# Substitutions in a minibinder against a NifU N-terminal domain protein

The target was the NIF system FeS cluster assembly NifU N-terminal domain-containing protein from the Bacteroidota/Chlorobiota group.

Target sequence: MDETLFNDLNQMKQTEEDILRNIGYSDKALSMLAKHLNFGEMDNPDITLKYQSSCSDVLILYLKYDKERILDAKYEYIGCIGLEAAASALTEMIKGKTLQDALKINFQDVLSFLEGIPQSKYECIHLALTTLKEGIKIYENK

Starting binder sequence: QIPLNLTEEDFLARPYEYFRLLREQGRDSLALNGLSVRQYELPDGRFVAIVRRGDEVRVFIFPPDQQ

Folding the sequences together gives this model.
Amino acid sequence: MDETLFNDLNQMKQTEEDILRNIGYSDKALSMLAKHLNFGEMDNPDITLKYQSSCSDVLILYLKYDKERILDAKYEYIGCIGLEAAASALTEMIKGKTLQDALKINFQDVLSFLEGIPQSKYECIHLALTTLKEGIKIYENK
Amino acid sequence: QIPLNLTEEDFLARPYEYFRLLREQGRDSLALNGLSVRQYELPDGRFVAIVRRGDEVRVFIFPPDQQ
Repeated sequence: MDETLFNDLNQMKQTEEDILRNIGYSDKALSMLAKHLNFGEMDNPDITLKYQSSCSDVLILYLKYDKERILDAKYEYIGCIGLEAAASALTEMIKGKTLQDALKINFQDVLSFLEGIPQSKYECIHLALTTLKEGIKIYENK
Repeated sequence: QIPLNLTEEDFLARPYEYFRLLREQGRDSLALNGLSVRQYELPDGRFVAIVRRGDEVRVFIFPPDQQ
């Protein structure tokens, strides 16, 4: 059993980054993943949406909303690294926006914000956008 | 089935079972309740799983058939 792949935490972080970069994640996406940007449950969210895709991925979005603008956004998930990157980006992009401006965010906007992820993970961006748009739809129809 | 209330203690009691369960469902990672799990396949066919909670990090390196 080879349990000596990493000598310390810095080598482990560098190895993780090398793996992700080699499969197509940008330096921007790696930075967001390293920070766990916007991961977490939110106290007293105004909008909570849980969406499970046909491939069994789960995304939970938590939005703080003051009736004009999205003040804060967080997420939790079960899936793949690409979904973490997409959710992290989308939750960052919607802060400060009205609901109508958030609805205008499209696939290319998220991909550009991330500066690239593997093409095999593009469906994760679609899942994150679907989760957000369905959450806004439910909130507006109540 | 991976419960939405999964704790670090529950996970670490059976880590290879959860790694396998994720992969059998076509998944490799999760972020729930302060727990982060990320799995990677190495070029030689082994897996690396990185389990993080806050500043605590555990690394697992194992063959694909680890029980």

All structures and effects on binding here were computed predictions, plausible perhaps, but not measured.

## The binder strand and loops around target Ile78

Step 1 changed binder Leu30 to Tyr and Asn33 to Asp. Leu30 had rested against target Ile78, and the backbone of Asn33 had hydrogen-bonded to target Glu76. Predicted affinity decreased sharply, and the starting design remained the template, the best design so far. The variant could not be placed reliably on the target. An aspartate may have repelled Glu76, but the two substitutions were not separated.

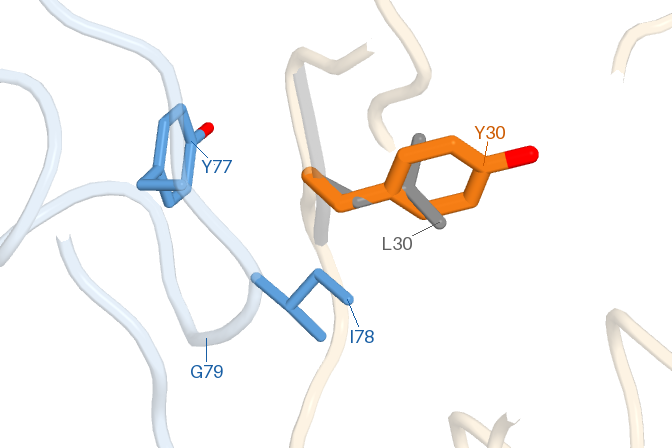
Binder Leu30 to Tyr near target Tyr77, Ile78 and Gly79, with the old side chain gray, the new one orange and target residues blue. Only one of the repeated predictions is pictured each time, with dashes for its possible hydrogen bonds; some don't hold up in repeat predictions, and the text doesn't count them.

Step 2 combined binder Arg27 to Glu, Leu32 to Ala and Asn33 to Leu. On the target, Arg27 had touched Ser56, Ile78 and Gly79, Leu32 had touched Ile78, and Asn33 had bonded to Glu76. The set was predicted to impair binding severely and was dropped. No dependable pose emerged. A negative charge near target Asp57 and thinner hydrophobic cover for Ile78 were both possible causes.

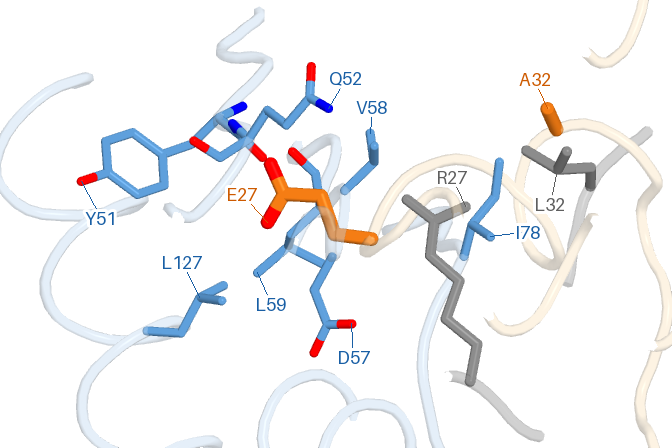
Binder Arg27 to Glu and Leu32 to Ala, overlaid on the template's pose near target Asp57, Val58 and Ile78.

Step 3 changed only binder Leu30 to Phe, at its contact with target Ile78. Predicted affinity increased, and the variant became the template. Phe30 still lay against Ile78, perhaps covering that branched side chain better with its broad ring. Elsewhere, binder Val48 moved from target Phe6 to Met12, while binder Leu42 and Arg46 lost their respective contacts with target Leu5 and Asp2.

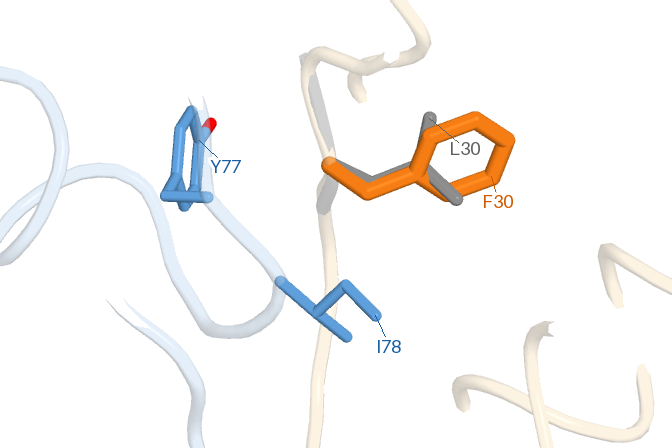
Binder Leu30 to Phe beside target Tyr77 and Ile78.

Step 4 paired binder Ile2 to Val with Leu42 to Ala. Ile2 had leaned on target Ile78, while Leu42 had only grazed target Thr15 and Ile19. Predicted affinity decreased greatly, so the template stayed. Val2 still reached Ile78, Ala42 brushed Ile19, and binder Ser36 gained contact with target Phe39. These small differences did not explain the loss, although alanine, a poor strand former, might have weakened the binder's own sheet.

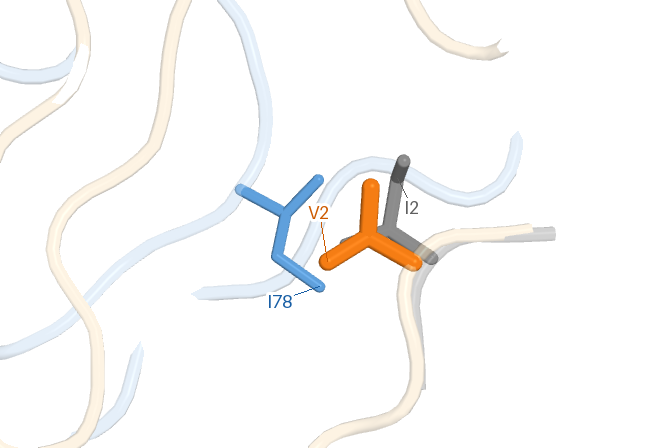
Binder Ile2 to Val beside target Ile78.

## The target loops near Ser56 and Gly79

Step 5 introduced binder Tyr16 to Asp and Arg27 to Gln. Tyr16, in a helix, had made no lasting target contact. Arg27 had formed a salt bridge with target Asp57, bonded to the backbone of target Cys55 and Ser56, and lain against Ser56 and Gly79. The pair was predicted to improve binding and was carried forward. Gln27 kept the Ser56 backbone bond and the Gly79 contact, and hydrogen-bonded to Asp57. A neutral amide apparently sufficed here, though the gain could have come from either substitution.

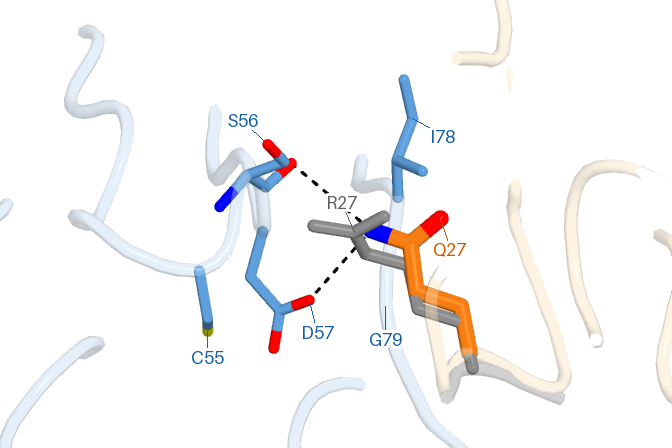
Binder Arg27 to Gln among target Cys55, Ser56, Asp57 and Gly79.

Step 6 changed binder Ser29 to His and Gly34 to Ser. Ser29, in the first strand, had hydrogen-bonded to target Tyr77 and to the backbone of target Gly79, Cys80 and Ile81. Gly34 had skimmed target Phe39 and Glu76. Predicted affinity decreased steeply, and neither was kept. The variant had no trustworthy pose. Histidine was probably too bulky for the serine's niche, and the loop may also have needed glycine's flexibility.

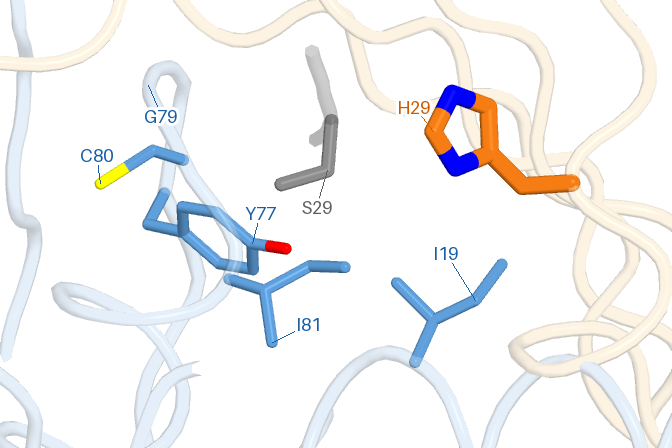
Binder Ser29 to His, overlaid on the template's pose near target Tyr77, Gly79, Cys80 and Ile81.

## The target's Glu16 helix and Tyr77 strand

Step 7 brought together binder Leu4 to Asn, Gln25 to Arg and Tyr40 to His. Leu4 had contacted target Ile78, Gln25 had grazed target Ser56, and Tyr40 had lain on target Glu16 and Ile19. The combination was predicted to impair binding greatly and was discarded. Asn4 left Ile78 and only brushed target Lys50, while Arg25 stayed marginal. His40 hydrogen-bonded to Glu16 and touched target Ile19 and Leu20, and binder Leu32 and Ile50 picked up target Glu76 and Met12, respectively. With contacts gained elsewhere, the lost packing at position 4 was a plausible cause.

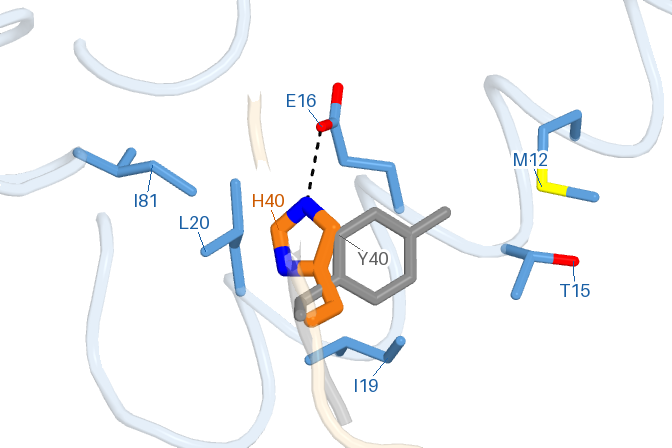
Binder Tyr40 to His facing target Glu16, Ile19, Leu20 and Ile81.

Step 8 changed binder Ile2 to Val and Leu32 to Phe, both of which had sat against target Ile78. A large decrease in predicted affinity left the template unchanged. Val2 had no persistent contact, and Phe32 lay against target Glu76 instead. The larger ring may have disrupted the hydrophobic cluster around Ile78.

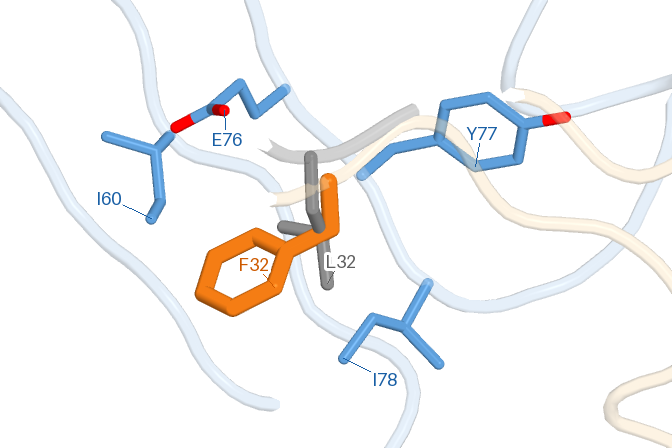
Binder Leu32 to Phe near target Ile60, Glu76, Tyr77 and Ile78.

Step 9 combined binder Phe30 to Met with Arg38 to Gly. Phe30 had covered target Ile78. From the second strand, Arg38 had made salt bridges with target Glu16 and Glu84, hydrogen bonds with target His36 and the Leu33 backbone, and packing contacts with target Leu33 and Ile81. Predicted affinity decreased heavily, and the pair was rejected. Met30 still met Ile78, but Gly38 held nothing, the binder shifted, and its Val57 left target Leu9. Losing the arginine's network was the likelier cause, though it was not tested alone.

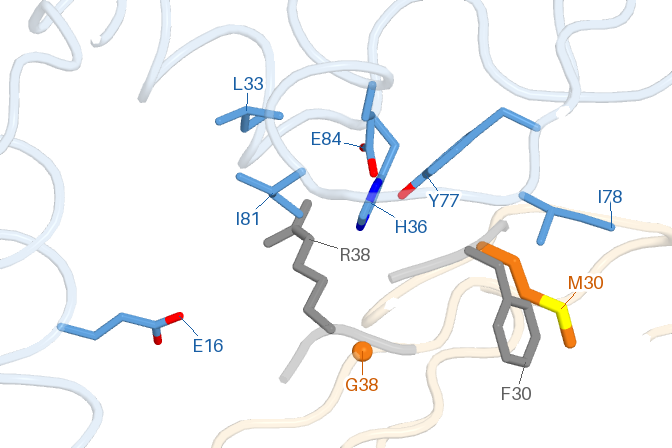
Binder Arg38 to Gly and Phe30 to Met with target Glu16, Leu33, His36, Ile78 and Glu84.

Step 10 changed binder Ile2 to Val, Phe30 to Leu and Ala31 to Tyr. The first two had touched target Ile78, while Ala31 had fitted against target Phe39 and Tyr77 and paired with the Tyr77 backbone. The set was predicted to impair binding and was not kept. Those contacts survived and Tyr31 added target Gly40 and Glu76, but binder Arg38 no longer packed against target Leu33. Reversing step 3 probably cost something, and the tyrosine's own effect was unclear.

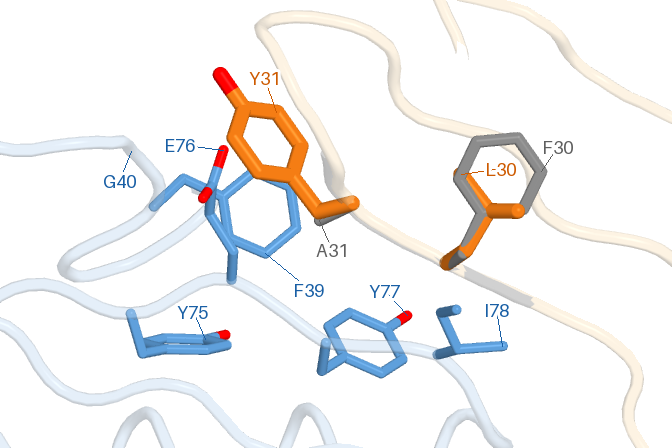
Binder Ala31 to Tyr and Phe30 to Leu near target Phe39, Gly40, Glu76, Tyr77 and Ile78.

## The target's N-terminus and the paired strands

Step 11 changed binder Ile61 to Val, at a fourth-strand position with no stable target contact in the template. Predicted affinity was essentially unchanged, and the template stayed. Val61 grazed target Met1, and binder Val57 lost target Leu9. The missing methyl group seemed to matter little at this edge.

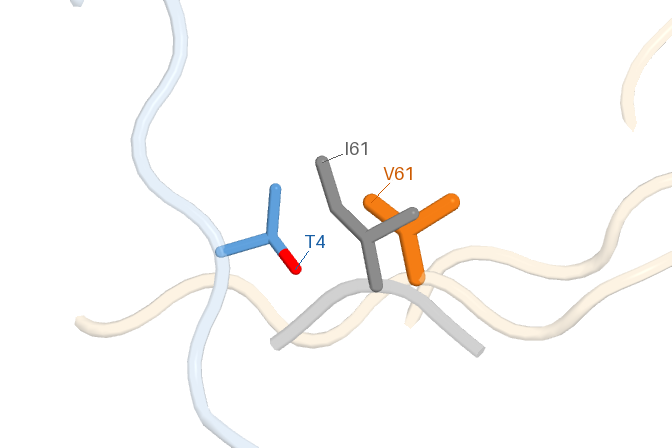
Binder Ile61 to Val near target Thr4.

Step 12 changed binder Ala31 to Val, where alanine had touched target Phe39 and Tyr77. Predicted binding held about level, and the substitution was not adopted. Valine kept both contacts and the backbone bond to Tyr77, suggesting that the site had room for a slightly larger side chain without rewarding it.

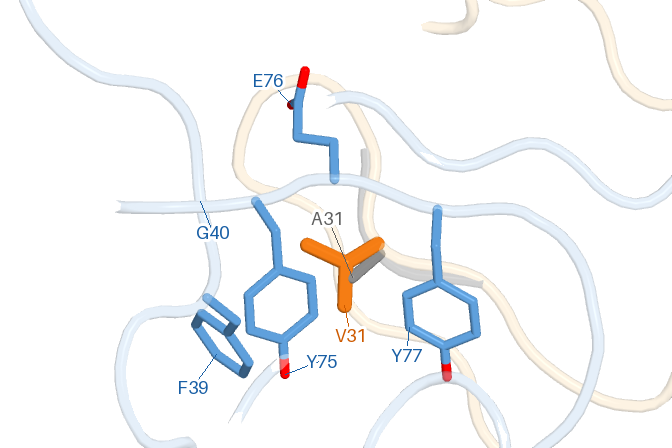
Binder Ala31 to Val beside target Phe39 and Tyr77.

Step 13 made binder Ile2 to Val alone, at its contact with target Ile78. Predicted affinity hardly moved, so Ile2 remained. Val2 kept the contact, and binder Pro15 and Phe60 reached target Met1 and Glu3, respectively. This tolerance suggested that the losses in steps 4, 8 and 10 arose mainly from the accompanying substitutions.

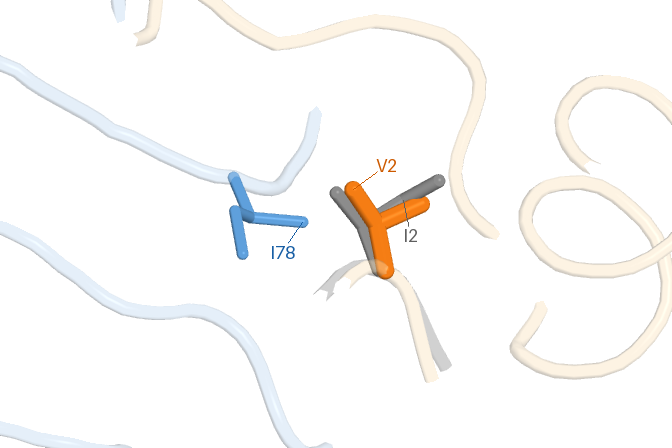
Binder Ile2 to Val next to target Ile78.

Step 14 changed binder Gln27 to Leu and Ser29 to Leu. Gln27 had hydrogen-bonded to target Ser56 and Asp57, and Ser29 to target Tyr77 and the backbone from Gly79 to Ile81. The pair was predicted to impair binding severely and was dropped. No reliable placement was found. Leucine side chains cannot form hydrogen bonds, so polar target groups may have been left without partners, and position 29 may again have been crowded.

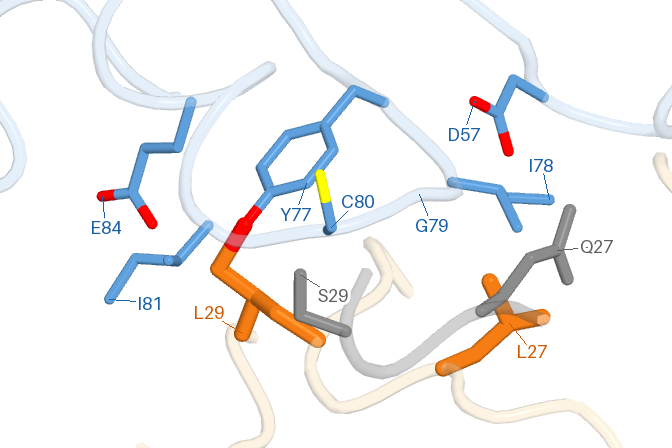
Binder Ser29 to Leu and Gln27 to Leu, overlaid on the template's pose near target Asp57, Tyr77, Gly79 and Ile81.

## The hydrophobic patches at target Met12 and Ile78

Step 15 paired binder Tyr40 to Arg with Val48 to Trp. Tyr40 had rested on target Glu16 and Ile19, and Val48 on target Met12. Predicted affinity decreased, and the template was retained. Arg40 formed a salt bridge with Glu16 but left Ile19, Trp48 spread over target Met12, Thr15 and Glu16, and binder Arg38 lost its packing against target Leu33. The added charge and bulk may not have repaid the lost nonpolar contacts.

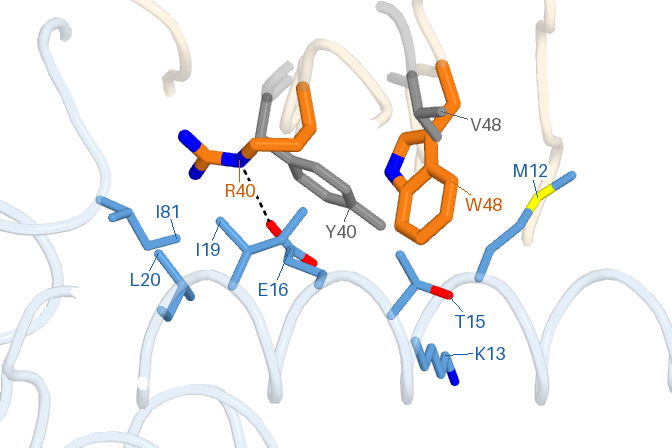
Binder Tyr40 to Arg and Val48 to Trp along target Met12, Thr15, Glu16 and Ile19.

Step 16 changed binder Leu4 to Ala, in the N-terminal loop where leucine had touched target Ile78. This single substitution was predicted to impair binding greatly and was rejected. Ala4 made no lasting contact, presumably being too short to reach Ile78. The result supported the suspicion about position 4 in step 7.

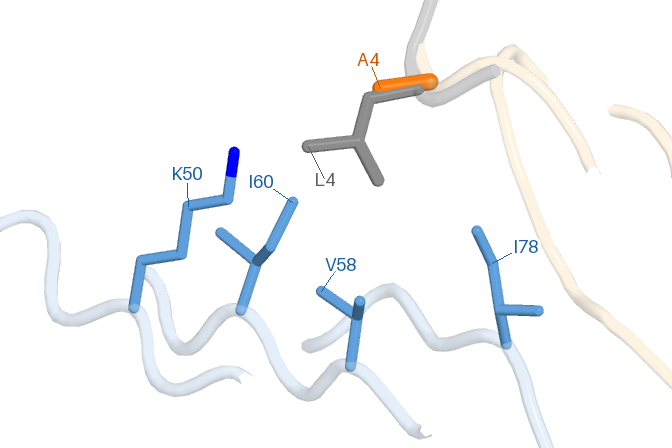
Binder Leu4 to Ala near target Lys50, Val58, Ile60 and Ile78.

Step 17 combined binder Val48 to Leu, Ile61 to Val and Gln66 to Glu. Only Val48 had made a steady contact, with target Met12. Predicted affinity increased, and the variant became the template. Leu48 merely brushed target Thr15, Val61 and Glu66 had no regular partners, and binder Arg38 gained packing against target His36. The contacts did not clearly explain the gain. Since Val61 alone had been neutral, Leu48 or Glu66 probably contributed, perhaps indirectly.

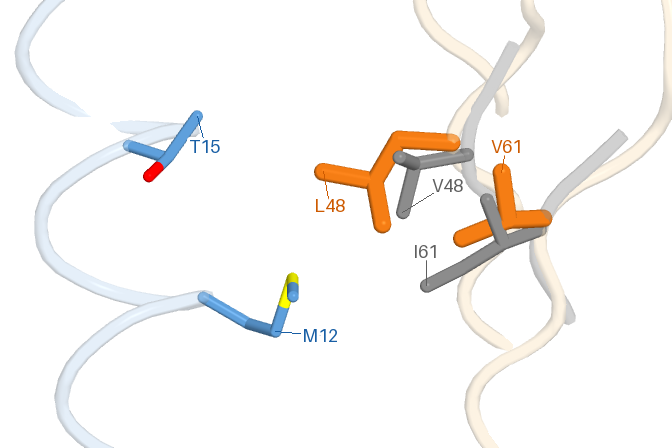
Binder Val48 to Leu and Ile61 to Val with target Met12 and Thr15.

## The whole interface

The design from step 17 was the best overall, with predicted binding far better than at the start. It carried Tyr16 to Asp, Arg27 to Gln, Leu30 to Phe, Val48 to Leu, Ile61 to Val and Gln66 to Glu.

Final binder sequence: QIPLNLTEEDFLARPDEYFRLLREQGQDSFALNGLSVRQYELPDGRFLAIVRRGDEVRVFVFPPDEQ

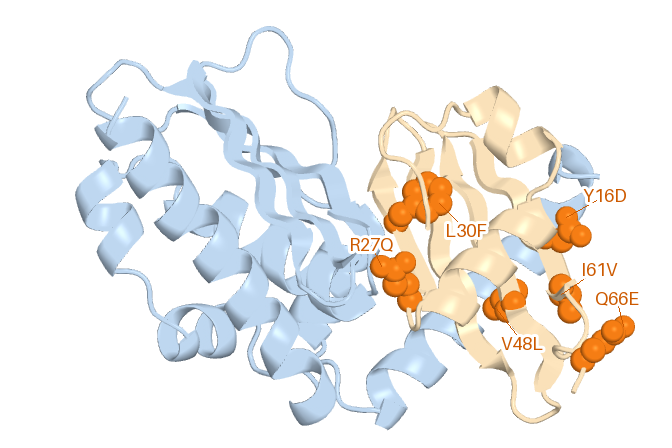
The final complex, with the target pale blue, the binder pale orange and side chains that differ from the start as orange spheres.

The predictions favored a binder strand, Asp28 to Leu32, that paired its backbone with target Tyr77 and Gly79, while binder positions 2, 4, 30 and 32 surrounded target Ile78 with hydrophobic side chains. Single substitutions gave the firmest guidance: Leu over Ala at 4, Phe over Leu at 30, either Ile or Val at 2, and either Ala or Val at 31.

The polar preferences rested on combined substitutions and were less certain. The favored binders had a hydrogen-bonding Gln27 by target Ser56 and Asp57, a small Ser29 by target Tyr77, Arg38 between target Glu16 and Glu84, and Tyr40 across target Glu16 and Ile19.

The predictions argued most directly against shortening binder Leu4. More tentatively, they disfavored bulk at binder position 29, Glu or Leu at 27, Ala or Phe at 32, replacing Asn33, removing Arg38, and trimming Leu42. Extra contacts alone did not reliably raise predicted affinity, and the favored designs kept both the cluster around target Ile78 and the polar network intact.